The starting design is an antibody Fv modelled against an ester cyclase protein from Ralstonia. All structures and binding effects described here come from computation, not experiment.

Target: MTFRTDRYRTFPAFPGFSFQIERMVAEGDQVAAYLVFDGEHKSGVIDGIAPAGKRLRFSLLMLLTISDGKIIEKRAHFDRMDIHRQLSGEP

Starting design: VH: QVQLQQWGAGLLKPSETLSLTCGVYGESISYYIWSWVRQPPGKRLEWIGEILNDGTTNYHPSLKSRVTISLDMSKNQFSLNLTSVTAADTAVYFCARFKDIFTGGLDPWGQGTLVTVSS VL: DIQMTQSPSFVSASVGDRVTITCRASQGDDLGFAWYQQKPGKAPKLVIYAADTLQSGVPSRFSGSGSGTEFTLTISSLQPEDFATYYCQHSFDTISFGQGTKLEIK

Structure prediction before any mutation:
């Protein structure tokens, strides 16, 4: 499991955030992980939006390809517009 | 508009410490992540490291033992120190703003400072 | 580390031409991919971020696409001011730059 806990750029913007794998499936050399991010926007500008303490909760699907015990490809799918709406407060 | 202006000494001898400062104008330094990038003559851009608004730093592993990036909130500036320089550290050094933690990208950039390390 | 290889390294083209520059990553990761334009003696200028999003103030003749290990920058109708060196960057998990593509007027 590759958990993006080494995503240092996210920590200061969302102190105490969680990023949990809720479901994982594997087939051959590929792993699909369904993750949920949950945090509060307390610092840093995101997509032009200044921190206003808004809660951000979004899901992310990550497809990993594994070779010789190493991740050789990552593909992440998430909704950037949804993140923008949550942080800005706009519909 | 955010603008970056950089300064520091451009001619060094081997073993000296490279020291550059980047001033941030038009925006608070506390809103973004700030980076240093260098470009050796005729070669590709090379990321050196970054500093986050809480003082956290991340450095390229090849430079980690020699590099320090610092913030000065009162002056709205950030700086680069690179110790024990050699001719291999000759490059144009740029400061830059990391645009967004979800999208990446560096914009804007400082004007660049040529640092030459004599042989 | 992710190695970034641009192709071609050099393009000679005329005003009005369509130009495509490709960047290949040794490992796939489509987060945080960017393209920069750099003219001699100047700092790089951000053109595309997030693989396909046009930076504000950049003309619409520039576009980006790609995912996984292969990304492209396209200039649909080359203008005189577009002659420069272009760099790709994997800028999110691993910060690596391509070796550059020099685009010159024919």
């Amino acid at each position: 499991m590759t958990f993006r806990t080494d995503r240092y750029r996210t920590f200061p913007a969302f102190p105490g955030f969680s990023f949990q794998i809720e479901r994982m499936v594997a087939e051959g050399d590929q792993v699909a992980a369904y993750l949920v991010f949950d945090g509060e926007h307390k610092s840093g500008v995101i997509d032009g939006i200044a921190p206003a303490g808004k809660r951000l909760r979004f899901s992310l699907l990550m497809l990993l390809t594994i070779s010789d015990g190493k991740i050789i490809e990552k593909r992440a799918h998430f909704d950037r517009m949804d993140i923008h709406r949550q942080l800005s407060g706009e519909p | 508009q955010v603008q970056l202006q950089q300064w520091g000494a451009g001619l060094l001898k081997p073993s000296e410490t490279l020291s550059l400062t980047c001033g941030v104008y038009g925006e608070s330094i506390s809103y973004y992540i700030w980076s240093w990038v260098r470009q050796p003559p005729g070669k590709r851009l090379e990321w050196i490291g970054e500093i986050l608004n809480d003082g956290t730093t991340n450095y390229h592993p090849s430079l980690k033992s020699r590099v320090t990036i610092s913030l000065d909130m009162s002056k709205n500036q950030f700086s680069l120190n690179l110790t024990s320089v050699t001719a291999a550290d000759t490059a144009v050094y740029f400061c830059a703003r990391f645009k967004d933690i979800f999208t990446g990208g560096l914009d804007p950039w400082g004007q660049g400072t040529l640092v030459t390390v004599s042989s | 580390d992710i190695q970034m290889t641009q192709s071609p390294s050099f393009v000679s083209a005329s005003v009005g031409d369509r130009v495509t520059i490709t960047c290949r990553a040794s490992q796939g990761d489509d987060l945080g991919f960017a393209w920069y334009q750099q003219k001699p003696g100047k700092a790089p200028k951000l053109v595309i971020y997030a693989a396909d999003t046009l930076q504000s103030g950049v003309p619409s003749r520039f576009s980006g696409s790609g995912s996984g290990t292969e990304f492209t920058l396209t200039i649909s109708s080359l203008q005189p001011e577009d002659f420069a060196t272009y760099y790709c960057q994997h800028s999110f998990d691993t910060i690596s730059f391509g070796q550059g593509t020099k685009l010159e007027i024919k």

Residues are numbered sequentially along each chain. The heavy chain covers the target's helical Y8 and R9 and its V45–D47 loop, while light CDR-L1 runs along target strand residues I72–A76. Each step is compared with the reference, the best design so far.

## Step 1

Light A50 grazes target R80, while light S91 and F92 graze R9. Is light A50Y/S91G/F92M expected to enhance or reduce affinity?

Neither, so the reference stays. Y50 rests against R80, G91 still grazes R9, and M92 meets target Y8 and forms a backbone hydrogen bond with R9, without evident net benefit.

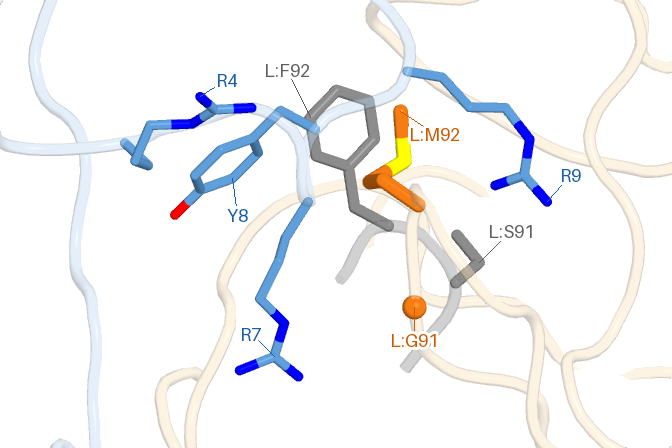
Light F92M and S91G near target R7, Y8 and R9, with old side chains gray, new ones orange and target residues blue. Only one of the repeated predictions is pictured each time, with dashes for its possible hydrogen bonds; a bond that most other predictions lack is treated as absent in the text.

## Step 2

Heavy D100 lies against target I46 and hydrogen-bonds to the backbone of D47, despite their like charges. Does heavy D100T at least match the reference?

No, it is predicted to fall short and is dropped. No reliable pose emerges, so the cause is uncertain; aspartate's backbone bond may matter more than the repulsion.

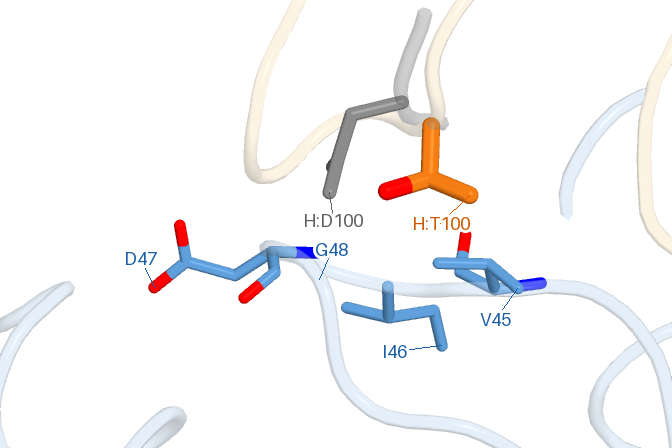
Heavy D100T, overlaid on the earlier pose, beside target V45–G48.

## Step 3

Light S91 only brushes target R9. Is light S91D likely to gain or lose affinity?

It is predicted to gain, and becomes the reference. D91 forms a salt bridge with R9, which already pairs with heavy E50. A second carboxylate probably holds the positively charged arginine more firmly.

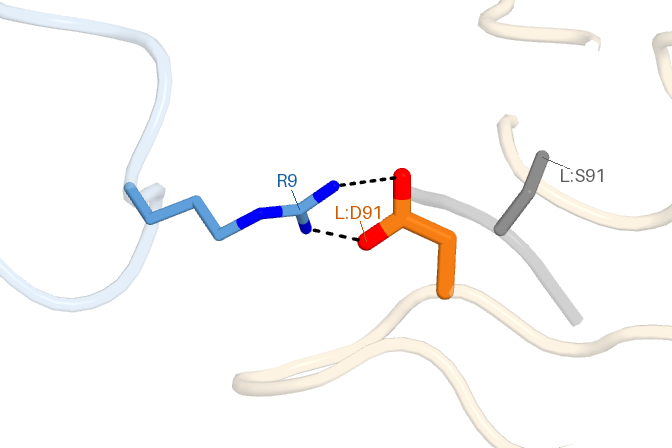
Light S91D beside target R9.

## Step 4

Heavy G104, in CDR-H3, has no lasting target contact. Does heavy G104Y compromise binding?

No, binding is predicted to improve, and the replacement is kept. Y104 hardly reaches target R9, so direct contact explains little. Heavy I33 regains R9 and heavy E50 its hydrogen bond to target Y8, suggesting that the ring steadies neighbouring loops.

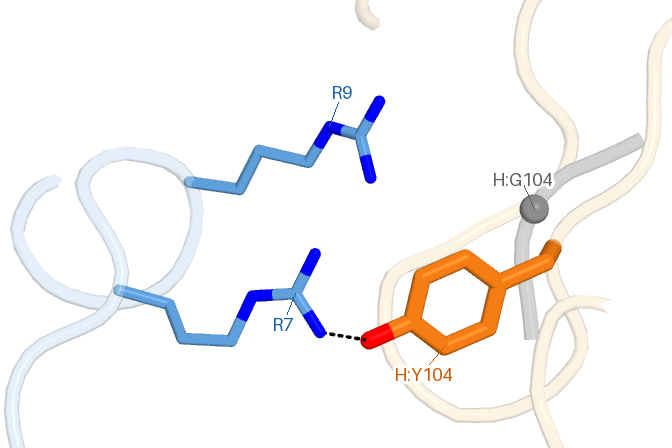
Heavy G104Y near target R7 and R9.

## Step 5

Heavy I33 sits against target R9; heavy W34 makes no steady contact. Does heavy I33V/W34L favour or disfavour complex formation?

It is predicted to disfavour it strongly and is discarded. V33 still meets R9 and L34 stays off the target, but heavy I101 loses R9, and heavy L52 and N58 lose contacts with target Y8. Smaller side chains may undermine the loops' support, though neither replacement can be singled out.

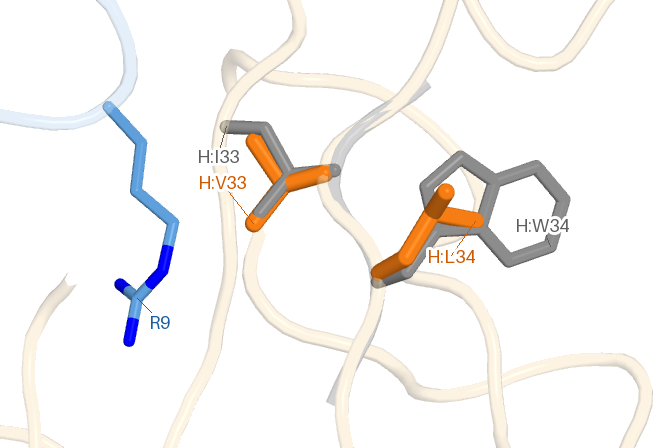
Heavy I33V and W34L near target R9.

## Step 6

Light D30 hydrogen-bonds to the backbone of target A76. Should light D30N raise or lower affinity?

It is expected to do neither, and the reference stands. N30 keeps that bond and leans on target R75. The similarly shaped amide apparently serves without a charge.

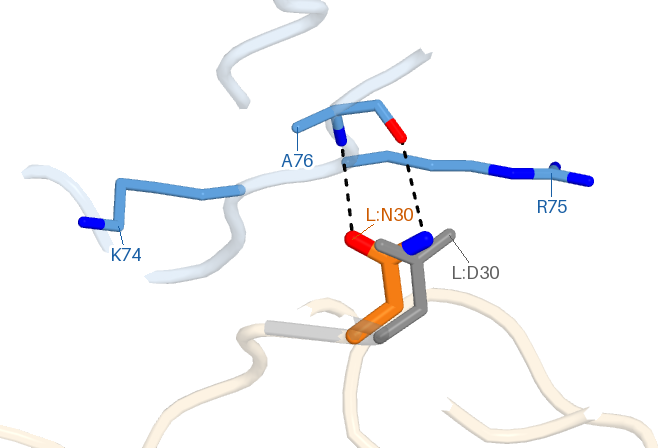
Light D30N beside target K74, R75 and A76.

## Step 7

Light D91 forms a salt bridge with target R9. Is light D91S at least as good as the reference?

No, it is predicted to fall far short, so aspartate stays. Serine hydrogen-bonds to R9, but the pose shifts, separating heavy I33 from R9 and breaking heavy E50's bond to target Y8. As step 3 suggests, the charge seems to anchor this region.

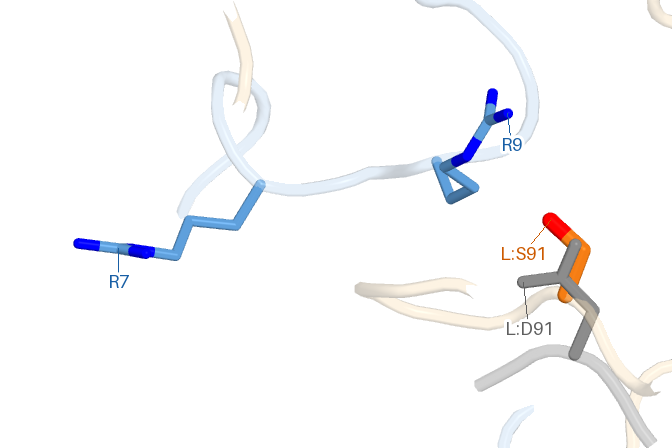
Light D91S near target R7 and R9.

## Step 8

Light T53 hydrogen-bonds to target R80. Would light T53V gain or lose affinity?

Predicted affinity holds, and the reference is unchanged. Valine lacks the hydroxyl and loses the contact, while heavy F102 picks up a backbone hydrogen bond with R80. The original bond seems dispensable.

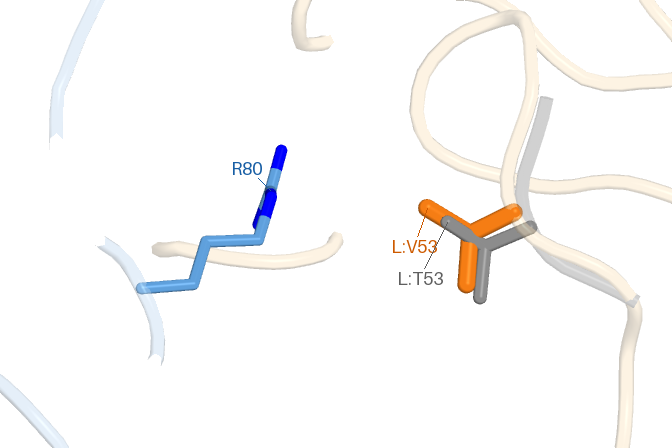
Light T53V near target R80.

## Step 9

Heavy Y31 rests on target V45, their backbones hydrogen-bonded, and heavy L52 covers target Y8, R9 and P12. Does heavy Y31E/L52H compromise binding?

No, it is predicted to match the reference, which stays. E31 keeps both V45 contacts, so the ring appears unnecessary. H52 hydrogen-bonds to the Y8 backbone but gives up P12, perhaps an even trade.

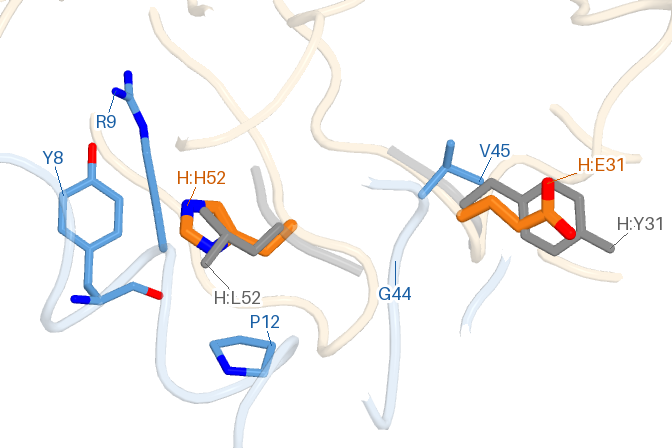
Heavy L52H and Y31E near target Y8, R9, P12 and V45.

## Step 10

Heavy L52 still covers target Y8, R9 and P12, and light D29 forms a salt bridge with target K74. Is complex formation favoured or disfavoured by heavy L52N/light D29F?

It is favoured in the prediction, and both carry forward. N52 hydrogen-bonds to the backbones of Y8 and R9 while retaining P12. F29 lies against K74 without a salt bridge, and light D30 gains a backbone pairing with K74. Either site could supply the benefit.

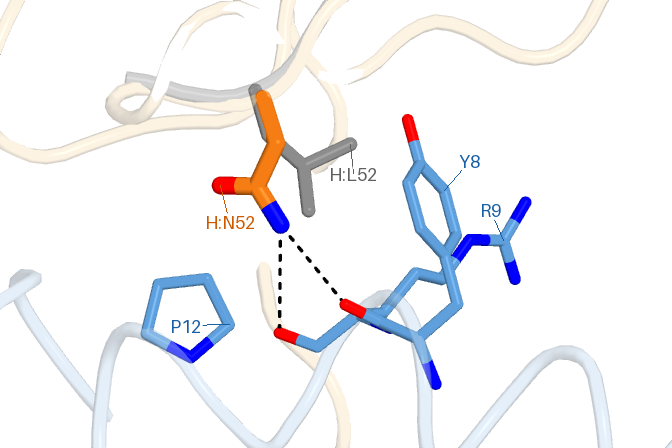
Heavy L52N beside target Y8, R9 and P12.

## Step 11

Heavy F102 nestles among target F14, I46, L56, F58, F78 and I83. Is heavy F102L expected to enhance or reduce affinity?

Neither, so phenylalanine remains. Leucine retains only I46 and I83, suggesting that this hydrophobic patch does not require an aromatic ring.

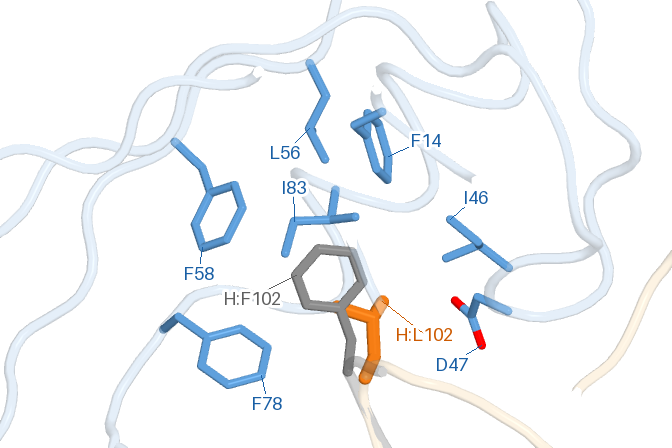
Heavy F102L among target F14, I46, L56, F58, F78 and I83.

## Step 12

Heavy D100 contacts target I46 and the D47 backbone; light F92 leans on target K74. Does heavy D100G/light F92N match or beat the reference?

No, it is predicted to be weaker and is set aside. G100 loses its contacts, while N92 hydrogen-bonds to K74. Step 2 makes the missing aspartate a plausible cause, but F92N may contribute.

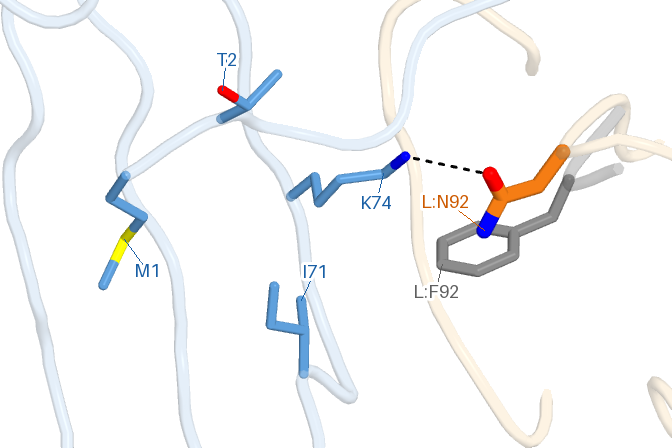
Light F92N near target T2, I71 and K74.

## Step 13

Heavy I29 has no steady target contact, and heavy F102 occupies the hydrophobic patch. Light D30 bonds to the backbones of target K74 and A76 and forms a salt bridge with R75. Is heavy I29V/F102I with light D30N likely to gain or lose affinity?

A gain is predicted, and all three are kept. V29 stays off the target, I102 meets target I46, D47, F78 and I83, and N30 keeps the backbone bonds without the salt bridge. Branched isoleucine may fit the patch better. D30N alone was neutral on an earlier reference, but the credit here cannot be divided.

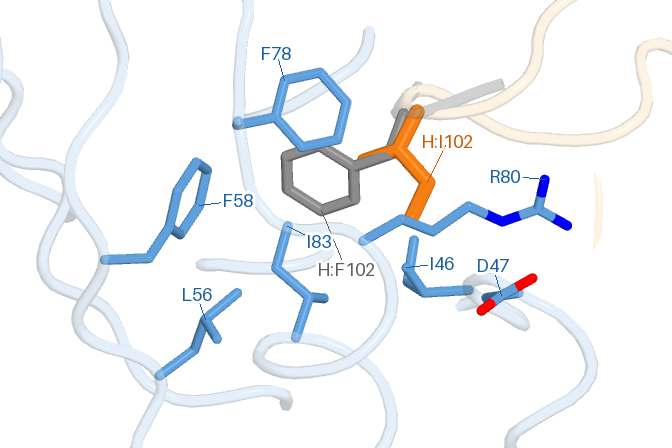
Heavy F102I near target I46, D47, F78 and I83.

## Step 14

Heavy F98 lies against target R9. Does heavy F98P compromise binding?

Yes, severely, according to the prediction, and it is dropped. With no dependable pose, the reason is tentative: proline removes a ring beside the arginine and may distort the base of CDR-H3.

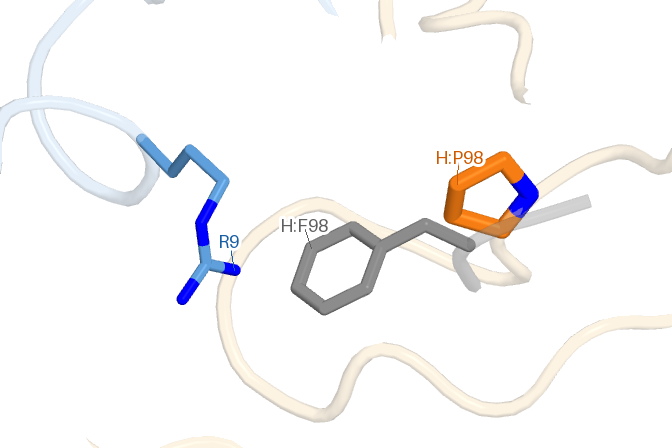
Heavy F98P near target R9.

## Step 15

Heavy E50 hydrogen-bonds to target Y8 and forms a salt bridge with R9; heavy N53 hydrogen-bonds to target S43. Does heavy E50Q/N53A favour or disfavour the complex?

It is predicted to disfavour it, so the reference stays. Q50 loses its contacts, A53 only skims S43, and the pose shifts. Removing a charge beside R9 is a likely cause, though N53A is not tested separately.

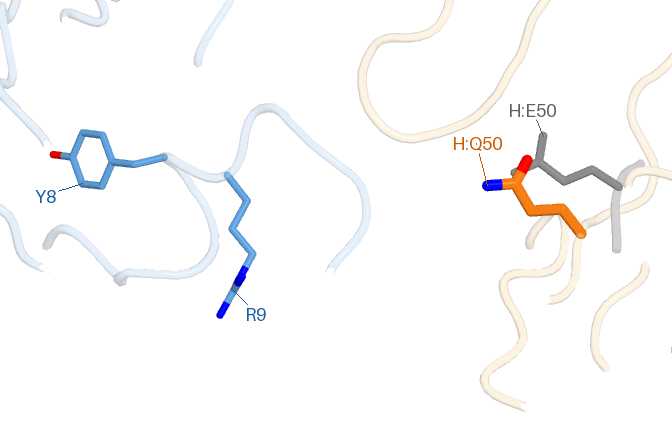
Heavy E50Q near target Y8 and R9.

## What the target wants

The best design comes from step 13 and carries heavy I29V/L52N/F102I/G104Y and light D29F/D30N/S91D. It is predicted to bind far better than the start, with moderate confidence in the modelled interface.

Final design: VH: QVQLQQWGAGLLKPSETLSLTCGVYGESVSYYIWSWVRQPPGKRLEWIGEINNDGTTNYHPSLKSRVTISLDMSKNQFSLNLTSVTAADTAVYFCARFKDIITYGLDPWGQGTLVTVSS VL: DIQMTQSPSFVSASVGDRVTITCRASQGFNLGFAWYQQKPGKAPKLVIYAADTLQSGVPSRFSGSGSGTEFTLTISSLQPEDFATYYCQHDFDTISFGQGTKLEIK

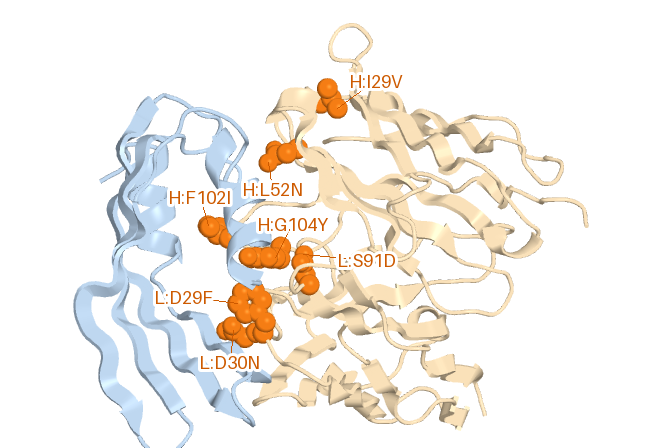
The final complex, with the target pale blue, the binder pale orange and side chains that differ from the start as orange spheres.

The predictions favour enclosing target R9 with acids at light 91 and heavy 50 and hydrophobic side chains at heavy 33, 98 and 101. They also favour tyrosine at heavy 104, which finally hydrogen-bonds to target D6, and aspartate at heavy 100 against the D47 backbone. Heavy 102 suits a hydrophobic residue, aromatic or not, and asparagine at heavy 52 fits the target backbone at Y8 and R9. Along the target's I72–A76 strand, light 28 and 30 supply backbone bonds, and the salt bridges of light 29 and 30 appear expendable.

The predictions argue against neutralising the acids around R9, replacing heavy D100 with threonine, putting proline at heavy 98, or shrinking heavy 33 and 34 together.